Optimizing a nanobody against an insect Ig-like domain

The target was an Ig-like domain-containing protein from Neoptera, a group of winged insects, and the sequence used may be just one domain of it.

Target sequence: MLDDDAKYECQVSTGAQGQTGIRSHFAKLTVLVPPDPPKIIQGDYLVTTEDREIELECISYGGKPAAEITWIDGLGNVLSDGIENIVEKLSDGRRFTAKSILKLTPRKVHHNTTFTCQAQNTAERTHRSAKLKLEVSNV

Starting nanobody (VHH): EVQLVESGGGLVQTGDSLRLSCAASGSTIDPLLMAWFRQAPGKQRELVARVYDSGDTRYADFAKVRFTISRDTAKQTVYLQMSSLRPEDTAVYYCAVFLPGDFYWGQGTQVTVSS

In silico complex, binder last:
């Protein structure tokens, strides 16, 4: 017969009920929610011209906590400039939408490369991503 | 199922104004954003403007000065006020909404600006 119970008791110090010597163990349970896969609102393909600023927006819906969004350009660089991040609470009062707006000025080296938006929160060990292929034409 | 009905397109002259509207129906959830896209002949569809459920707005550079997006949350309706129209604004204008999981698209309304 296997005894799988380990009795572990919280000892109560001397004192009246409700005194500071009584250890309360109300653990607040916080449910983490992974976000939906992100989406780039411009789609998965964009044709632009060199030296004209463009704007890409990535949305990560429904995470708790809100997802952190990372942009990777078609050359493998993690981008940090030209990014505005916005977090909004959903109407359920619990989950969040994360939005990230990347403004960049494409160069010929970006032609036929893929930009990636990665979203992750602490509810998952891995990230999810959305991709957009950029074509840069000569004008 | 979500249905989007655009209206307000038509033939106008350079310098005119138009107001597009798009009513969304068939959803019990407010869209996270509502947007206008356009597609000119021979070109790809491009984002014109969007309005978030917060009421914040953002515009493509070509639209910042001449176009205004707005939203009536109670009616689930998005509007695009276009002023000082130019021939290069000639396009099919599409309404789009983002709900959890996907975008939904209208069938489009033609705007033609003659010189």
């Amino acid at each position: 017969m296997l005894d799988d119970d380990a009795k572990y008791e919280c000892q109560v110090s001397t004192g009246a009920q409700g005194q500071t010597g009584i250890r309360s163990h109300f653990a607040k349970l916080t449910v983490l929610v992974p976000p939906d896969p992100p989406k780039i609102i411009q789609g998965d393909y964009l044709v632009t011209t060199e030296d004209r600023e463009i704007e890409l927006e990535c949305i990560s819906y429904g995470g708790k906590p809100a997802a952190e969004i990372t942009w990777i350009d078609g050359l493998g660089n993690v981008l940090s400039d030209g990014i505005e991040n916005i977090v909004e609470k959903l109407s359920d009062g619990r989950r969040f939408t994360a939005k990230s707006i990347l403004k960049l000025t494409p160069r010929k080296v970006h032609h036929n490369t893929t930009f990636t938006c990665q979203a992750q929160n602490t509810a998952e060990r891995t990230h999810r991503s959305a991709k957009l292929k950029l074509e840069v034409s000569n004008v | 199922e979500v249905q989007l009905v655009e209206s307000g397109g038509g033939l106008v002259q350079t310098g005119d104004s138009l107001r597009l509207s798009c009513a969304a129906s068939g959803s019990t959830i407010d869209p996270l954003l509502m947007a206008w896209f356009r597609q000119a002949p021979g070109k790809q569809r491009e984002l014109v403007a969007r309005v978030y459920d917060s009421g914040d707005t953002r515009y493509a550079d070509f639209a910042k000065v001449r176009f205004t997006i707005s939203r009536d949350t109670a009616k689930q309706t998005v509007y695009l006020q276009m002023s000082s129209l130019r021939p290069e604004d000639t396009a099919v204008y599409y309404c789009a909404v983002f709900l959890p999981g996907d975008f939904y698209w209208g069938q489009g309304t033609q705007v033609t600006v003659s010189s």

Residues are numbered sequentially along each chain, not by an antibody scheme. The site on the target included strand residues Glu55, Glu57, Ile59, Tyr61, Glu88, Lys99 and Ile101, along with loop residues such as Lys39, Ile41 and Gln42. Every structure and binding outcome described here was computed, not measured. Each variant was built on the best design so far, the incumbent, and compared with it.

1. F98T replaced a CDR3 phenylalanine that lay against the target's Lys39 and Ile59. The variant was predicted to bind much more weakly than the starting design, which remained the incumbent. Thr98 made no lasting contact, and the binder also lost Asp102's salt bridge to Lys39, Arg50's contact with Ile41 and Gln44's hydrogen bond to the Val47 backbone. Threonine was probably too short and polar to cover the surface under the ring.

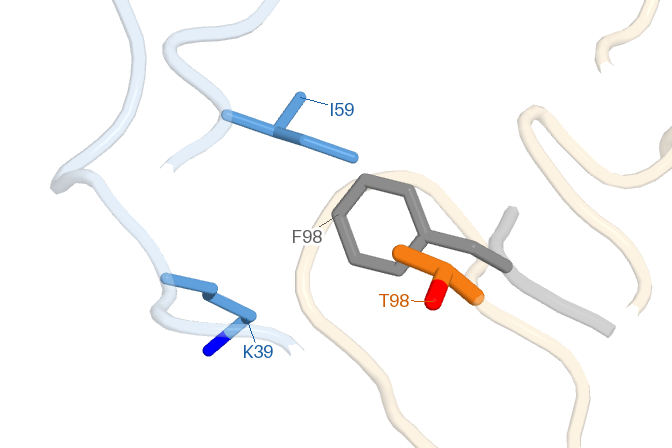
F98T beside the target's Lys39 and Ile59, with the old side chain in gray, the new one in orange and target residues in blue. Throughout, dashed lines are the polar contacts of just the one model drawn; the description keeps to bonds found in a majority of the models.

2. Y52W changed a CDR2 tyrosine that hydrogen-bonded to the target's Glu57 and rested against both it and Lys99. Predicted affinity improved, and the mutation was carried forward. Trp52 kept the hydrogen bond and the Lys99 contact while also reaching Ile59. The indole offers a donor on a broader nonpolar face, which apparently outweighed the loss of Gln44's hydrogen bond and of Arg50's contacts with Ile41 and Glu55.

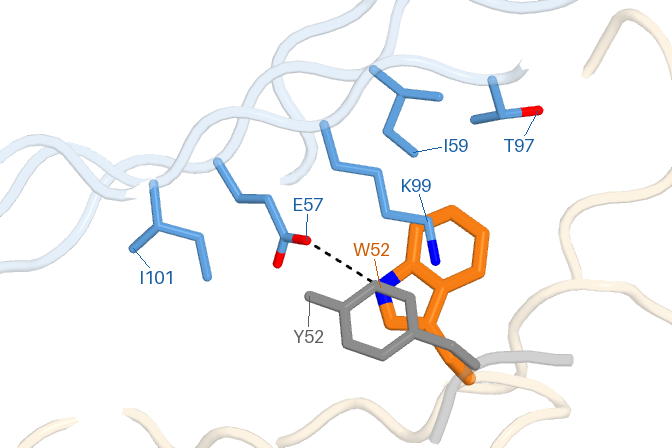
Y52W with the target's Glu57, Ile59, Thr97, Lys99 and Ile101.

3. P100R removed a CDR3 proline that sat against the target's Tyr61. With it, the binder gripped the target better in the prediction, and this variant became the incumbent. Arg100 only grazed Tyr61, so direct contacts did not explain the gain. A positive charge may have suited this acidic target, or the loop may have benefited from a freer backbone.

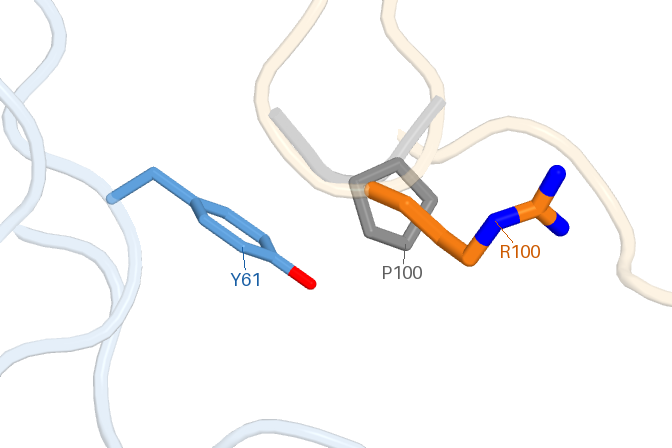
P100R next to the target's Tyr61.

4. D56S+R58L altered two CDR2 residues. Asp56 had no regular partner in the incumbent, whereas Arg58 formed salt bridges with the target's Glu55 and Glu84, touched Ile101 and lay near the like-charged Lys103. The outcome was a predicted gain in binding, and both mutations were kept. Ser56 stayed clear of the target, Leu58 settled against Glu55 and Ile101, and the binder's Leu33 and Arg50 both engaged Ile41. Nonpolar contact and relief from Lys103 may have been worth more than the salt bridges, but removing Asp56's charge could also have helped, so neither mutation could be credited alone.

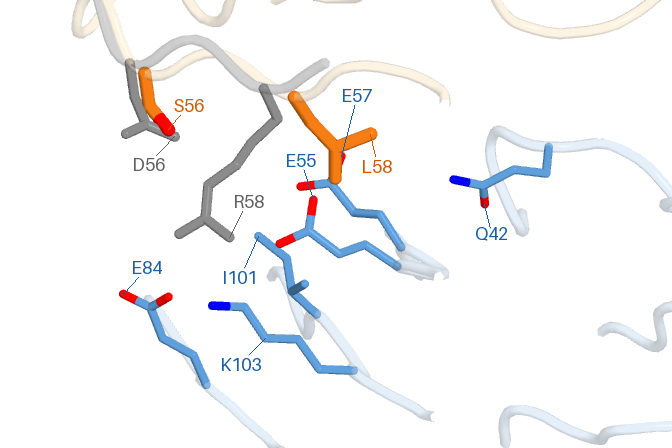
D56S+R58L with the target's Gln42, Glu55, Glu57, Glu84, Ile101 and Lys103.

5. R100I replaced the CDR3 arginine that brushed the target's Tyr61. The result was a decline in computed binding, and Arg100 stayed. Isoleucine made equally marginal contact with Tyr61, while the binder's Leu33 came away from Ile41. Since isoleucine also lacks proline's constraining ring, charge or side-chain shape now seemed a likelier explanation for arginine's advantage than backbone freedom alone.

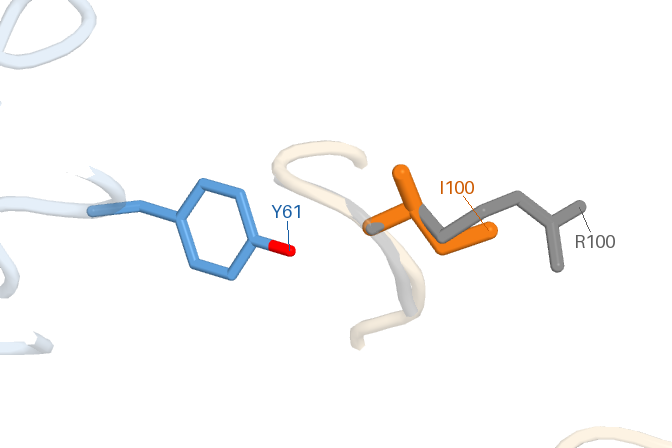
R100I next to the target's Tyr61.

6. R100K exchanged that same arginine, with its glancing contact to the target's Tyr61, for lysine. The modelled hold on the target was neither tighter nor looser, and the incumbent was retained. Lys100 also just skimmed Tyr61. With lysine matching arginine, and proline and isoleucine trailing it, the position appeared to favor a long, positive side chain, although neither basic residue formed a salt bridge.

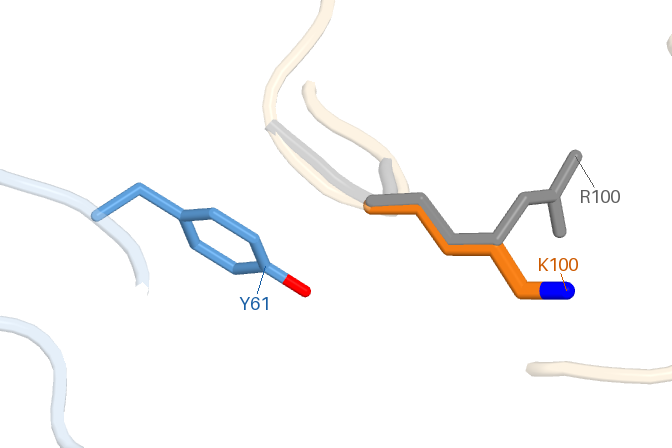
R100K next to the target's Tyr61.

7. P31F+W52F combined a change at CDR1's Pro31, which had no consistent target contact, with one at Trp52, which hydrogen-bonded to Glu57 and lay against it, Ile59 and Lys99. The variant was predicted to bind far more weakly than the incumbent and was dropped. Phe31 found no partner, and Phe52 kept the tryptophan's neighbors but could not donate the hydrogen bond. The binder's Leu32 left Tyr61, although Leu58 picked up Glu57 and Phe98 picked up Lys39. The missing hydrogen bond was a plausible cause, but so was a reshaping of CDR1 without its proline.

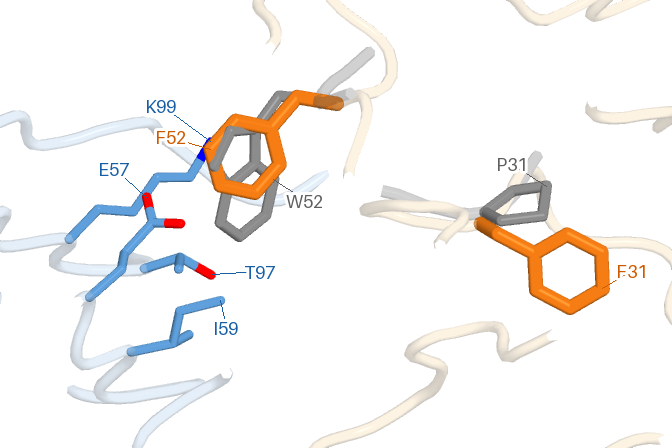
P31F+W52F with the target's Glu57, Ile59, Thr97 and Lys99.

8. L58D put aspartate in place of the CDR2 leucine that contacted the target's Glu55 and Ile101. Predicted affinity worsened sharply, so Leu58 was retained. The variant could not be placed reliably on the target, leaving no contacts to interpret. A carboxylate here would presumably be repelled by Glu55 and Glu57, and would give Ile101 less nonpolar surface than either leucine or arginine had.

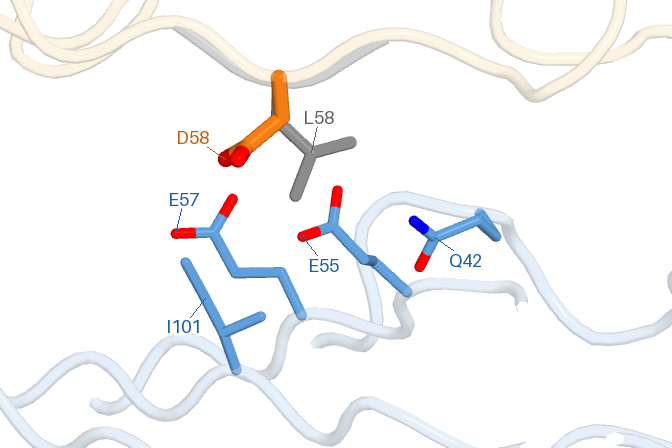
L58D, laid onto the earlier design's pose, with the target's Gln42, Glu55, Glu57 and Ile101.

9. W52Y restored the original tyrosine where tryptophan had been bonding to the target's Glu57 and touching Ile59 and Lys99. With this mutation, the binder's predicted grip was worse, and Trp52 stayed. Tyr52 preserved the hydrogen bond and the Lys99 contact but fell short of Ile59, while in CDR1 Leu32 lost Tyr61 and Leu33 lost Ile41. Tryptophan had now beaten tyrosine in two backgrounds, which suggested that its reach to Ile59 mattered beyond the hydrogen bond they shared.

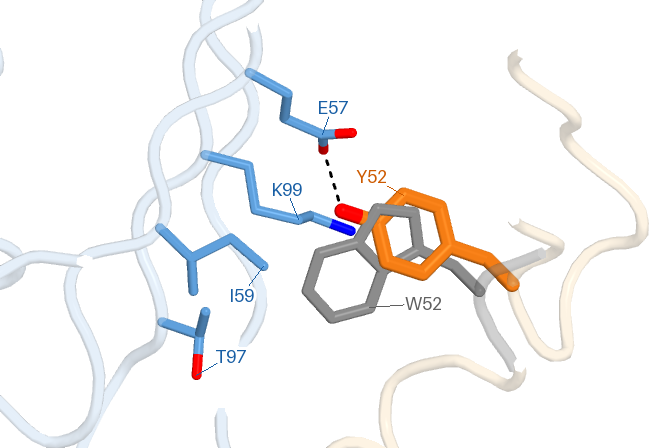
W52Y with the target's Glu57, Ile59, Thr97 and Lys99.

10. R100N+F103M changed two CDR3 residues: Arg100, at the edge of the target's Tyr61, and Phe103, which leaned on Lys39 and Ile41. The outcome was a large predicted loss of binding, and neither mutation was kept. Asn100 remained at the margin of Tyr61, and Met103 had no stable contact. Phe98 gained Lys39, but Arg50 lost Ile41 and Leu58 lost Ile101. Flexible methionine was probably a poor substitute for a flat ring, though the charge lost at position 100 could have shared the blame.

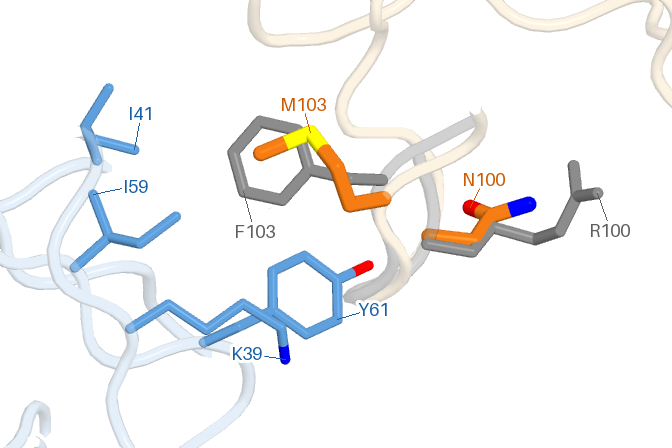
R100N+F103M with the target's Lys39, Ile41, Ile59 and Tyr61.

11. L33V shortened the CDR1 leucine that touched the target's Ile41. Computed binding declined steeply, and the incumbent stood. Val33 still reached Ile41, but the interface shifted around it: the binder's Leu32, Leu47 and Leu58 lost Tyr61, Ile41 and Ile101, respectively. New contacts from Phe37 to Gln42 and from Phe98 to Lys39, and a salt bridge from Asp102 to Lys39, did not compensate. The shorter, beta-branched side chain may have changed how the whole nanobody was seated.

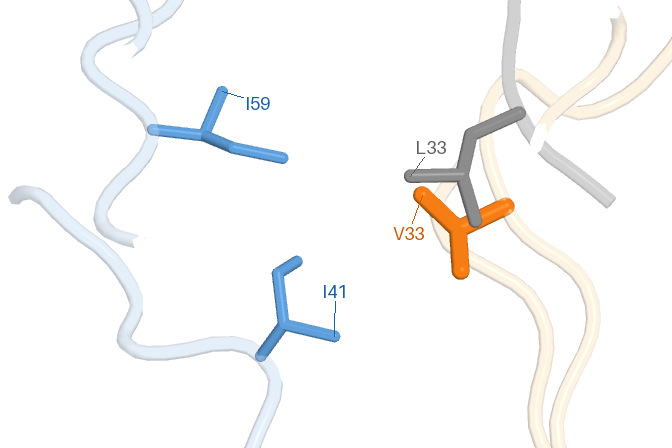
L33V with the target's Ile41 and Ile59.

12. Y59F removed the hydroxyl from a CDR2 tyrosine that made only fleeting contact with the target's Glu55. The predicted hold was essentially unchanged, and the incumbent kept Tyr59. Phe59 was just as peripheral, so the hydroxyl seemed to contribute little.

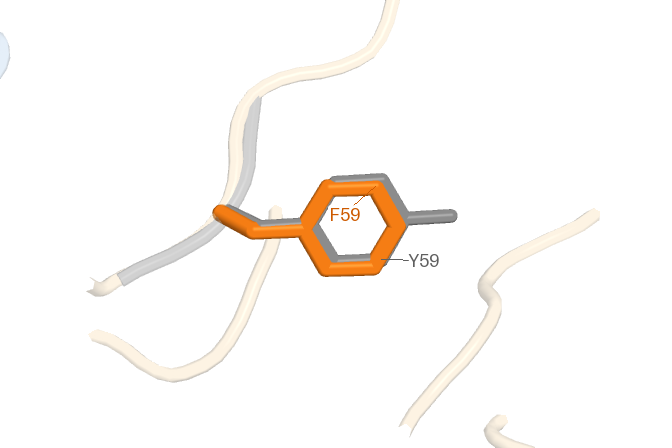
Y59F, with no target residue close enough to be drawn.

13. R50Y+W52G replaced both CDR2 residues that bonded to the target's Glu57. Arg50 had supplied a salt bridge and also touched Ile41, while Trp52 had supplied a hydrogen bond and covered Ile59 and Lys99. The variant was predicted to bind far more weakly than the incumbent and was discarded. No trustworthy model of the complex emerged. Removing the positive charge and the indole together probably left Glu57 unpaired and Ile59 less covered, but the two effects could not be separated.

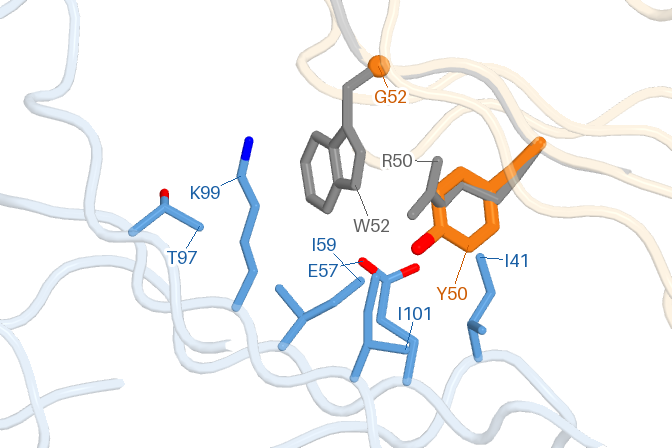
R50Y+W52G, laid onto the earlier design's pose, with the target's Ile41, Glu57, Ile59, Thr97, Lys99 and Ile101.

14. F98W enlarged the CDR3 ring that, in the incumbent, rested on the target's Ile59 and Tyr61. Predicted affinity worsened, and Phe98 was retained. Trp98 held both contacts and added Lys39, which also formed a salt bridge with the binder's Asp102. However, Leu32 lost Tyr61, Leu33 lost Ile41 and Phe103 lost Lys39. The indole seemed to win its extra contact by crowding its neighbors, so phenylalanine looked the right size between threonine and tryptophan.

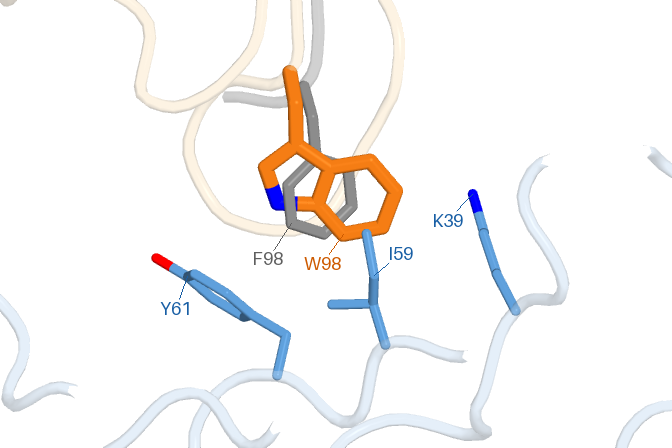
F98W with the target's Lys39, Ile59 and Tyr61.

15. R50N+S54E changed Arg50, which paired with the target's Glu57 and touched Ile41, and Ser54, also in CDR2, which lay just within reach of Glu88. With these mutations, the binder's predicted grip was much worse, and the incumbent was kept. The prediction did not settle on a dependable binding orientation. Asparagine could not replace the salt bridge, and Glu54 would have brought negative charge toward Glu88, already close to the binder's Asp53. Either change might have been responsible.

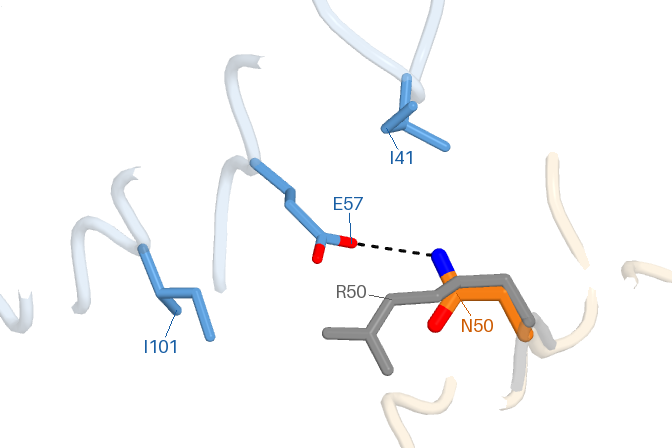
R50N with the target's Ile41, Glu57 and Ile101.

The best design overall was the fourth variant, carrying Y52W+D56S+R58L+P100R. It was predicted to bind far better than the starting nanobody, with a confidently modelled interface.

Final sequence: EVQLVESGGGLVQTGDSLRLSCAASGSTIDPLLMAWFRQAPGKQRELVARVWDSGSTLYADFAKVRFTISRDTAKQTVYLQMSSLRPEDTAVYYCAVFLRGDFYWGQGTQVTVSS

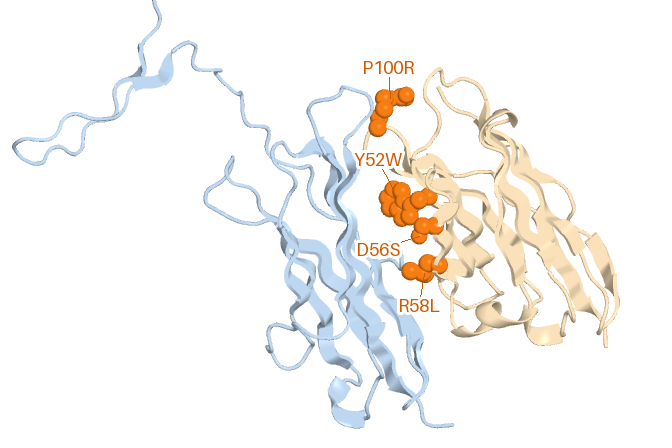
The final complex, with the target in pale blue, the binder in pale orange and the side chains that differ from the start as orange spheres.

For this target, the predictions favored well-fitted nonpolar side chains around its Ile41, Ile59, Tyr61 and Ile101, together with polar partners for its Glu57. On the binder, that meant tryptophan at 52, to donate a hydrogen bond and reach Ile59, phenylalanine at 98 over Ile59 and Tyr61, and leucine at 33 against Ile41, with Leu32 and Leu47 flanking the patch. Position 100 preferred arginine or lysine despite making little direct contact. Arg50 paired with Glu57, Leu58 covered Ile101, and Phe103 lay against Lys39 and Ile41, although the case for Arg50 and Phe103, and for leucine over arginine at 58, rested on double mutations.

The predictions disfavored an acid at 58, valine at 33, a smaller ring at 52, and either threonine or tryptophan at 98. Adding negative charge near the target's glutamates looked risky, and a new contact or salt bridge was no guarantee of better predicted binding when the surrounding nonpolar contacts were lost.